Biochemist: The target is alkylmercury lyase from Actinomycetota: MIEVLYFDGCPSHEVFMPRLRALLDAAGIEDPIHEQAVETDVDAQAHRFLGSPTLRIDGVDVDPTAAHPTDYGLQCRLYPTPDGVRGTPPDEWILAALQRRGAALTAD

The starting nanobody, numbered sequentially along its chain, is: QLQLVESGGGLVQAGGSLRLSCTASGSTDFVGWFRQGPGKEREFVAVINWSGGNRYYVDSVKGRFTISRDNAKNTLYLQMNSLKSEDTAVYYCAALDLYEDSWAYWGKGTRVTVSS

Folding the sequences together gives this model.
Amino acid sequence: MIEVLYFDGCPSHEVFMPRLRALLDAAGIEDPIHEQAVETDVDAQAHRFLGSPTLRIDGVDVDPTAAHPTDYGLQCRLYPTPDGVRGTPPDEWILAALQRRGAALTAD
Amino acid sequence: QLQLVESGGGLVQAGGSLRLSCTASGSTDFVGWFRQGPGKEREFVAVINWSGGNRYYVDSVKGRFTISRDNAKNTLYLQMNSLKSEDTAVYYCAALDLYEDSWAYWGKGTRVTVSS
Repeated sequence: MIEVLYFDGCPSHEVFMPRLRALLDAAGIEDPIHEQAVETDVDAQAHRFLGSPTLRIDGVDVDPTAAHPTDYGLQCRLYPTPDGVRGTPPDEWILAALQRRGAALTAD
Repeated sequence: QLQLVESGGGLVQAGGSLRLSCTASGSTDFVGWFRQGPGKEREFVAVINWSGGNRYYVDSVKGRFTISRDNAKNTLYLQMNSLKSEDTAVYYCAALDLYEDSWAYWGKGTRVTVSS
């Protein structure tokens, strides 16, 4: 299951979605992207929402360090990368998560 | 065009403090500080969400540096305490272009020298 959590109006979410679709298409993955709007601070806490966008593949955040921060809220998310901090997950993290998924599941 | 102008650099003794300022000509979502030490590659230091309060720091400065903002003045600050010689660098204010997902806007830098 490919899930994107976001808050409405986040510029990072807006630019991320076409890039994510292109990565999935290039990897031959036709799975739909399930988008979930996070509308309140209470929902942000309940979903452990670090900020928009959040990408989870089979329930696991693509950021390998996502378990450490607890700054949940209706906010754009900060992604530390080798090139510095970004507003969206780097392609490398997404591709690594997809590869782990492929290794765990055989194509039907 | 977003323009960023740093100030506040100087010479300071180890253990001392400095506050850097960066004035922005417009709004953006993420602004931060990078630095480049002598003979080193430029490295990330700190970032703040301009409209929120989320902050992130490189591990080597956590507990010593504080990033903040004053939205009325379009100004970003970096309070640097307990300075060490390894903090010697040119410090750059930068802004993330969320549509390009890249640090596209840079100041000219301000030099910080920490003497032992």

Structural biologist: Every structure and outcome we discuss comes from computation, and none has been measured.

Biochemist: What happens when the nanobody takes F30W, D101L and W103K?

Structural biologist: It ranks lower than the starting design, which remains our template. In the template, Phe30 in CDR1 rests against target Cys76 and Leu78. In CDR3, Asp101 forms a salt bridge with target Arg19 and hydrogen bonds with Gly87 and Thr88, while the binder's Trp103 bonds to the target's Val85 backbone. Leucine cannot supply aspartate's polar interactions, but the variant has no reliable placement, and I cannot blame one mutation.

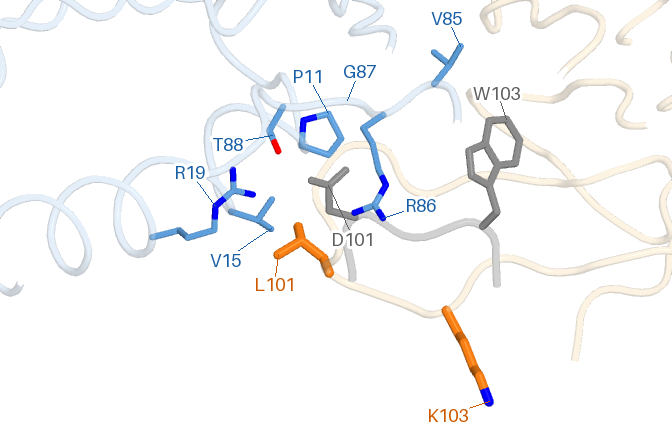
D101L and W103K overlaid on the template's pose near target Arg19, Val85 and Thr88, with old side chains gray, new ones orange and target residues blue. Dashes in these pictures mark polar contacts in a single prediction; some don't hold up in repeat predictions, and the text doesn't count them.

Biochemist: How about N54S, E100T and A104D?

Structural biologist: The ranking is essentially unchanged, so we keep the template. Asn54 in CDR2 brushes target Asp71, Gln75, Cys76 and Leu78, whereas the shorter serine grazes only Gln75. Binder positions 100 and 104 make no lasting contact before or after, which may explain why their charge changes are tolerated.

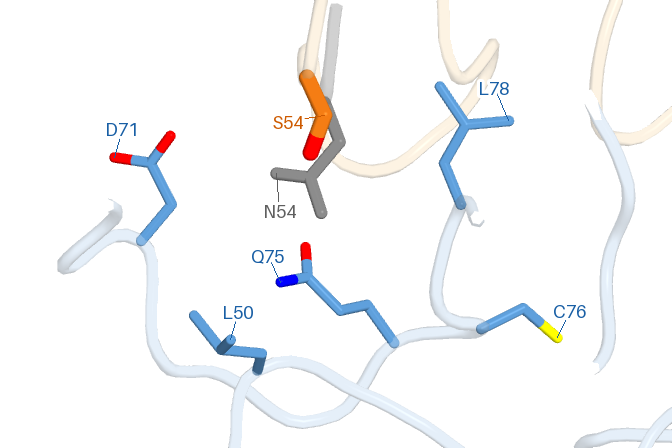
N54S beside target Asp71, Gln75, Cys76 and Leu78.

Biochemist: What do the tryptophans in F30W, L96W and D101W do?

Structural biologist: That variant ranks far lower. Alongside the changes at Phe30 and Asp101, it replaces the binder's Leu96, which lies against target Arg86. Three bulky rings might crowd the target's loops, although the predicted complex is too uncertain to show that.

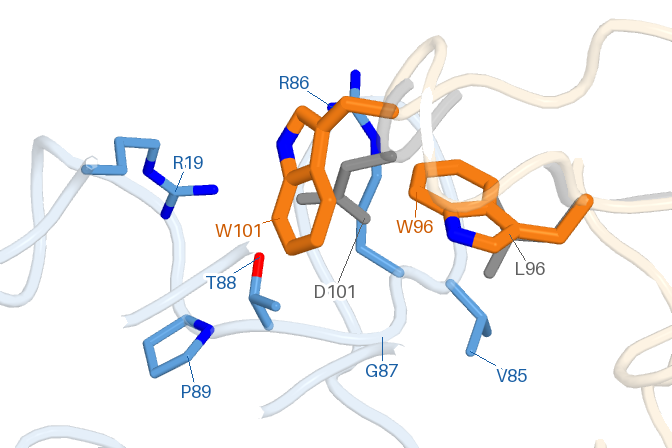
D101W and L96W superimposed on the template's pose near target Arg19, Arg86 and Thr88.

Biochemist: And N49R, W50E and N54S, all in CDR2?

Structural biologist: They come out about level with the template and are not kept. Binder Asn49 skims target Cys76, and arginine extends that faint contact to Arg77 and Leu78. Binder position 50 has no consistent partner either way, and Ser54 again just reaches target Gln75. Little is gained or lost.

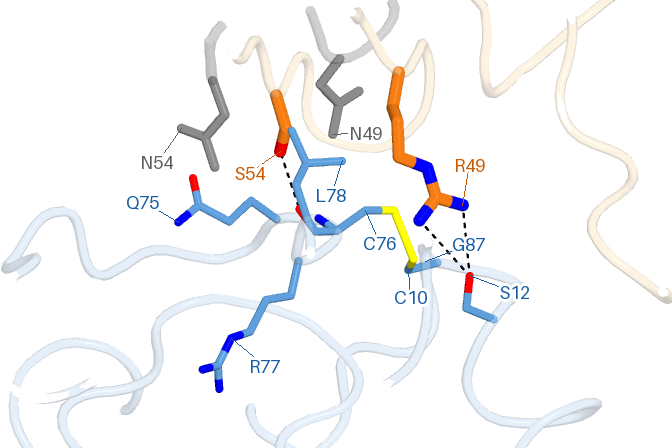
N49R and N54S with target Gln75, Cys76, Arg77 and Leu78.

Biochemist: Where does the step with F30Y, Y56K and D101S land?

Structural biologist: It ranks much lower. Tyr56, just beyond CDR2, normally covers target Pro80 and Val85, a nonpolar surface that probably suits a ring better than a charged lysine. Serine also removes the binder's charge at 101, and Tyr30 adds a hydroxyl at a hydrophobic contact. Without a dependable pose, these remain possibilities.

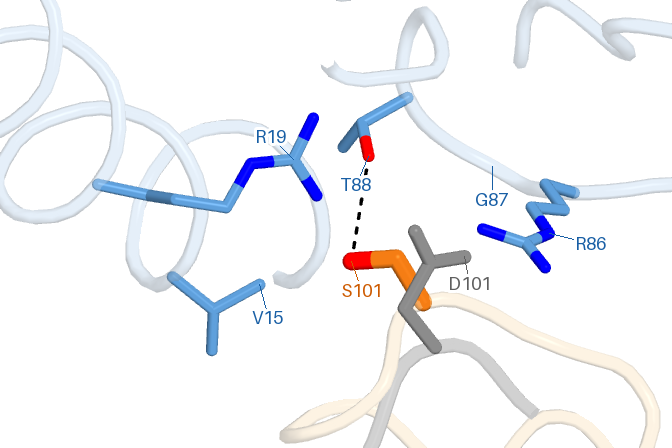
D101S near target Arg19, Arg86, Gly87 and Thr88.

Biochemist: What comes of G53I with E100T?

Structural biologist: This pair ranks higher and becomes the template. Neither original residue has a steady partner, but Ile53 in CDR2 now grazes target Asp71, and Thr100 in CDR3 grazes target Val15 on a helix. Packing also appears between binder Asp29 and target Cys76, binder Leu98 and target Ser12, and binder Asp101 and target Gly87. The benefit may come from the interface settling as a whole, since the mutated residues touch so lightly.

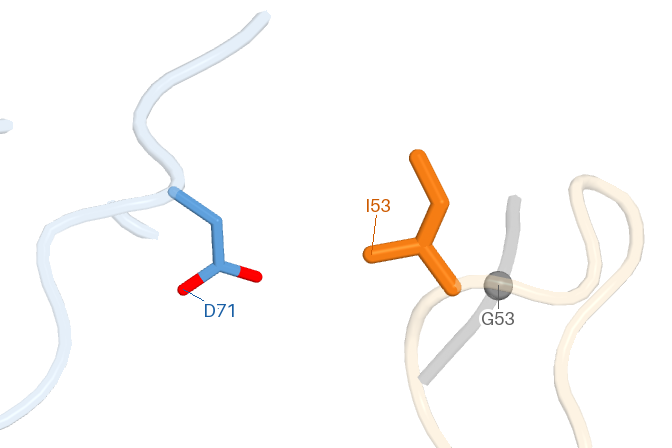
G53I near target Asp71, with the previous binder overlaid on the new pose.

Biochemist: From that template, what about F30D, Y56G and D101T?

Structural biologist: The variant underperforms heavily in silico and cannot be placed with confidence. The template's Phe30 packs against target Cys76, Arg77 and Leu78, and its Tyr56 against Leu78 and Pro80. Aspartate and glycine remove both rings, while threonine removes the carboxylate at 101, so several supports probably disappear together.

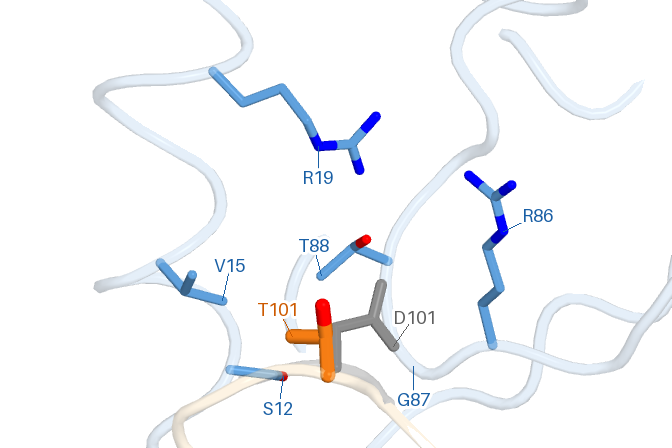
D101T laid onto the template's pose beside target Arg86, Gly87 and Thr88.

Biochemist: How do F30E, N54Y and Y56F fare?

Structural biologist: They rank far lower, with no trustworthy arrangement of the complex. Glutamate puts a charge where the binder's Phe30 provides nonpolar packing, tyrosine adds bulk near target Asp71 and Gln75, and Y56F keeps the ring but drops its hydroxyl. The charge is a plausible culprit, though this step does not isolate it.

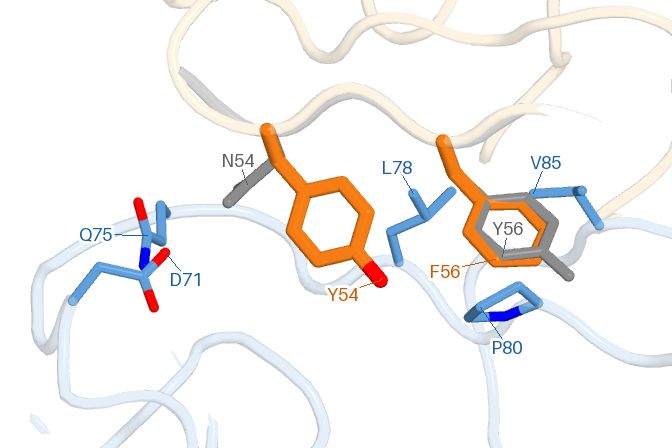
N54Y and Y56F overlaid on the template's pose near target Asp71, Gln75, Leu78 and Pro80.

Biochemist: Suppose the mutations are V47E, Y56W and Y99I.

Structural biologist: Then the design falls far down the ranking. Val47, on the strand entering CDR2, sits against target Leu78 and Val85, where burying glutamate would probably be costly. The ring at binder position 56 also grows, and isoleucine replaces the Tyr99 ring that meets target Pro11. The new contacts cannot be read reliably.

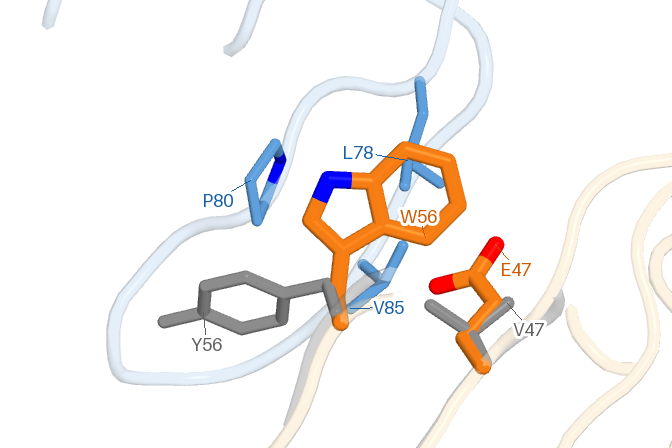
V47E and Y56W placed on the template's pose by target Leu78, Pro80 and Val85.

Biochemist: What is the result of F30Y, Y99R and T100N?

Structural biologist: A much lower rank, and an uncertain pose. Two binder packing residues become more polar: Phe30 against target Cys76 through Leu78, and Tyr99 against target Pro11. Either could matter more than replacing the binder's Thr100, which only skims target Val15.

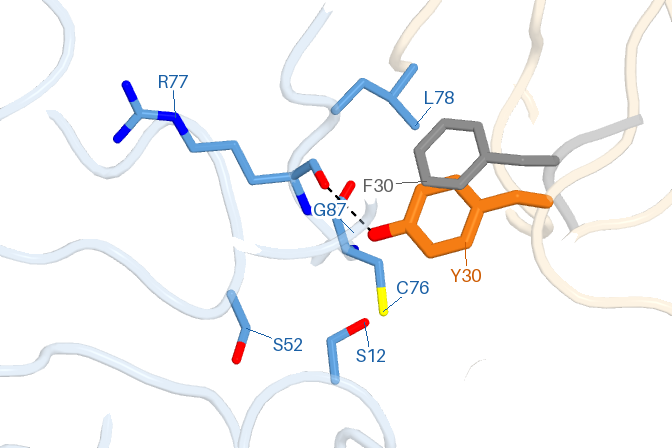
F30Y alongside target Cys76, Arg77 and Leu78.

Biochemist: And F30I, R55K and L98A?

Structural biologist: That combination also ranks far below the template. Binder Leu98 spans target Pro11, Ser12 and Cys76, linking a helix to a loop, and alanine is probably too short to do so. Isoleucine keeps binder position 30 hydrophobic but reshapes it, while Arg55 has no stable contact to lose. No convincing pose emerges to separate their effects.

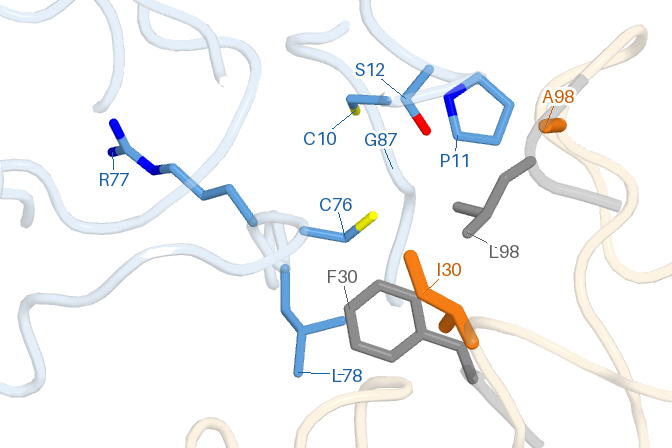
F30I and L98A near target Pro11, Ser12, Cys76 and Leu78.

Biochemist: What do I53V and D101E give?

Structural biologist: They underperform in silico. Val53 packs more firmly on target Asp71. Glu101 forms salt bridges with target Arg19 and Arg86 and keeps a hydrogen bond to Thr88, but loses aspartate's bond to the Gly87 backbone. Elsewhere, binder Ser51 gains a bond to target Gln75, while binder Leu98 and Trp103 lose packing on target Ser12 and Val85, respectively. The longer acid may displace CDR3 enough to outweigh its salt bridges.

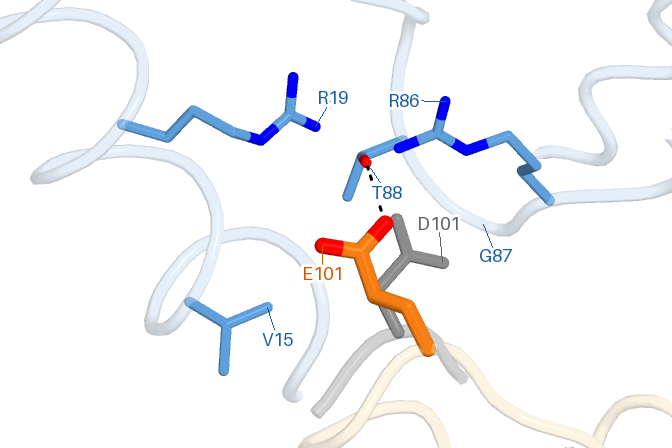
D101E among target Val15, Arg19, Arg86, Gly87 and Thr88.

Biochemist: How does the design respond to F30T, T100Q and D101L?

Structural biologist: It ranks far lower, so the template stands. Threonine offers less nonpolar surface than the binder's Phe30, glutamine alters a marginal contact, and leucine's side chain cannot reproduce Asp101's hydrogen bonds to target Gly87 and Thr88. That is chemical inference, as the variant's position is unresolved.

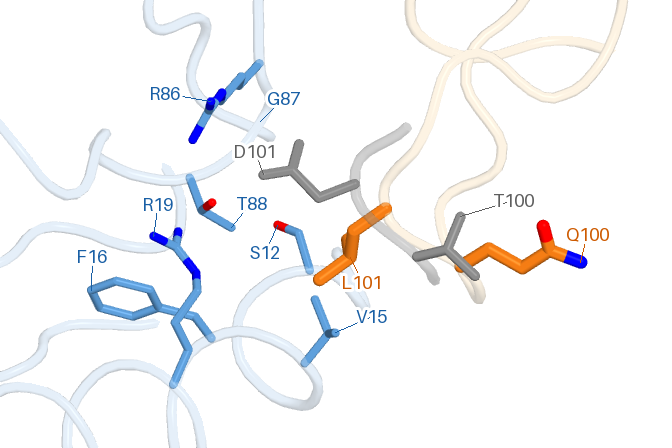
D101L and T100Q superimposed on the template's pose near target Val15, Gly87 and Thr88.

Biochemist: What about D29N, F30I and N54S?

Structural biologist: This variant outperforms the template in silico by a wide margin and replaces it. Asn29 retains packing on target Cys76, and Ile30 holds target Cys76 and Leu78 while giving up Arg77. Where Asn54 only brushes target Asp71 and Gln75, Ser54 hydrogen-bonds to both and packs on Leu78. Binder Asn49 gains a bond to the target's Cys76 backbone and packing on Leu78, and binder Ser51 bonds to target Gln75. That network seems to outweigh lost CDR3 packing on target Ser12 and Thr88.

N54S appears earlier in neutral steps, so any benefit probably depends on its surroundings. Likewise, Ile30 is tolerated here, which casts suspicion on L98A in the earlier step containing F30I.

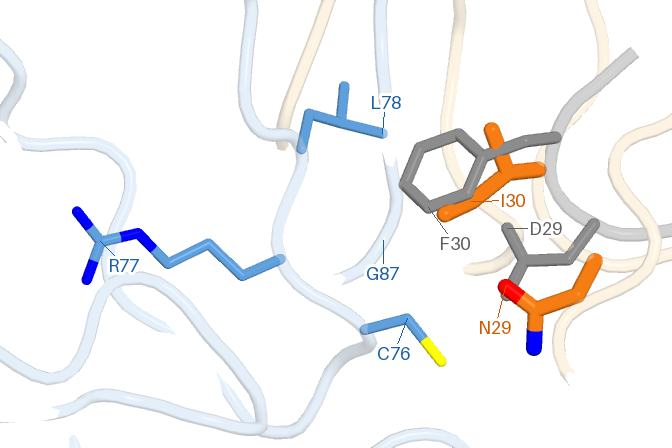
F30I and D29N beside target Cys76, Arg77 and Leu78.

Biochemist: On this template, what follows from I30S, I53Y and L98F?

Structural biologist: The ranking drops steeply. Ser30 loses isoleucine's packing and scarcely reaches target Leu78. Tyr53 keeps Ile53's contact with target Asp71 but not Gln75. Phe98 spreads beyond target Pro11 and Cys76 to Cys10, Ser12 and Gly87, and binder Asp101 gains a salt bridge with target Arg86. However, binder Asn49 loses its hydrogen bonds to target Gln75 and Cys76, and binder Ser54 its bond to Gln75. Extra CDR3 contact apparently cannot compensate for loosening CDR1 and CDR2.

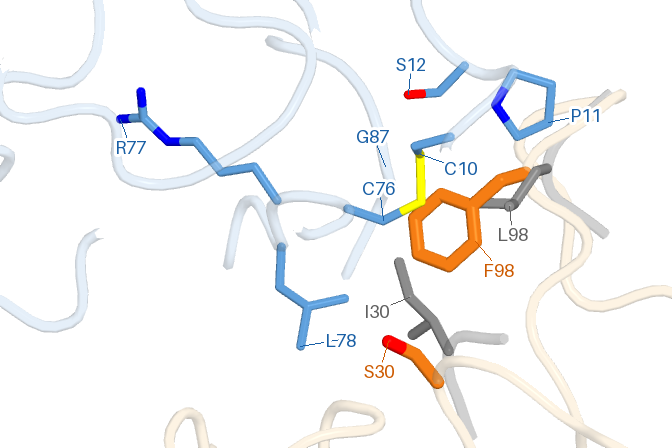
L98F and I30S with target Cys10, Pro11, Ser12, Cys76 and Leu78.

Biochemist: And N29R, V47A and Y99L?

Structural biologist: They rank lower and are dropped. Arg29 keeps target Cys76 and adds Pro11 and a bond to the Gly9 backbone, while Leu99 preserves tyrosine's packing on target Pro11. Ala47 still meets target Val85 but no longer Leu78. Although binder Phe44 picks up target Gly84, binder Asn49 and Ile53 lose packing on target Leu78 and Gln75, respectively. I suspect the looser fit along that loop.

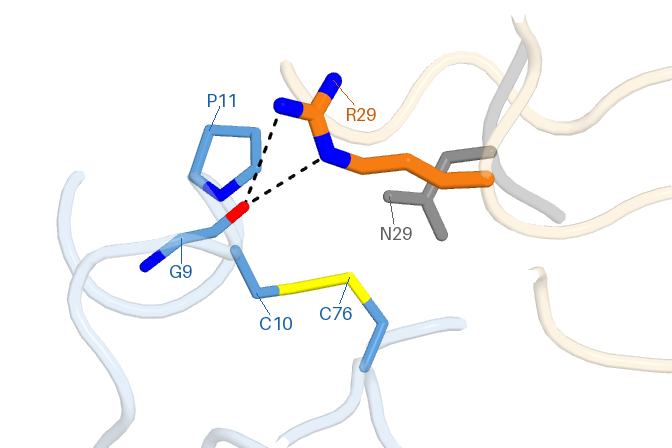
N29R near target Gly9, Pro11 and Cys76.

Biochemist: How do T28A, V31M and G52E compare?

Structural biologist: They rank higher and are carried forward. Positions 28 and 31 lie in the CDR1 region and 52 in CDR2, but none contacts the target steadily before or after. The contacts do not explain this gain.

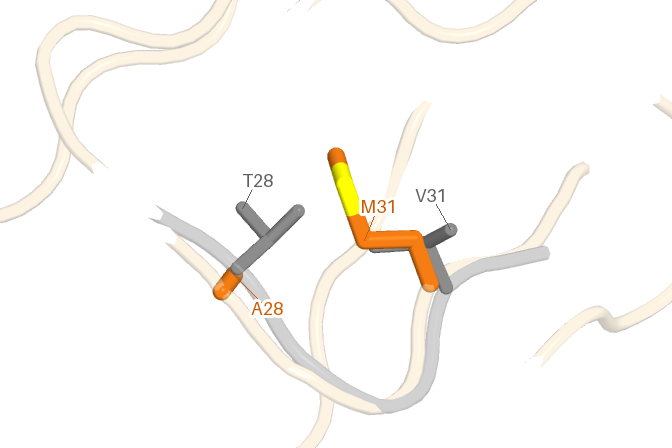
T28A and V31M, with no target residue close enough to be drawn.

Biochemist: Which design is best overall?

Structural biologist: That one, which ranks far higher than the start and has a confidently predicted interface. It carries T28A, D29N, F30I, V31M, G52E, G53I, N54S and E100T: QLQLVESGGGLVQAGGSLRLSCTASGSANIMGWFRQGPGKEREFVAVINWSEISRYYVDSVKGRFTISRDNAKNTLYLQMNSLKSEDTAVYYCAALDLYTDSWAYWGKGTRVTVSS

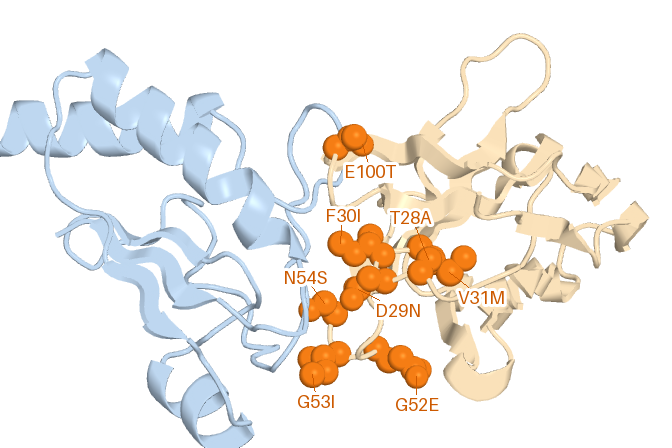
The whole final complex, with the target pale blue, the binder pale orange and side chains that differ from the start as orange spheres.

Biochemist: So what does this target want from a binder?

Structural biologist: The predictions favor a close fit along the target's loop from Asp71 to Pro80. Binder position 30 suits a hydrophobic side chain, isoleucine or phenylalanine, against target Cys76 and Leu78. Nearby, the binder's small polar Asn49, Ser51 and Ser54 hydrogen-bond around target Gln75, with binder Asn29 and Ile53 adding packing.

They also favor keeping the binder's Phe44, Val47 and Tyr56 over the nonpolar patch of target Leu78, Pro80 and Val85. In CDR3, Leu98 and Tyr99 cover target Pro11, Leu96 meets target Arg86, and Trp103 bonds to the target's Val85 backbone. The short acid Asp101 appears best suited to target Gly87 and Thr88.

The predictions disfavor combinations with polar residues or tryptophan at binder position 30, alanine at 47 or 98, charge at 47 or 56, or any tested replacement of Asp101. Those mutations come in groups, so individual blame is tentative. Added salt bridges or broader packing do not earn a higher rank here when existing hydrogen bonds and close contacts are lost along the way.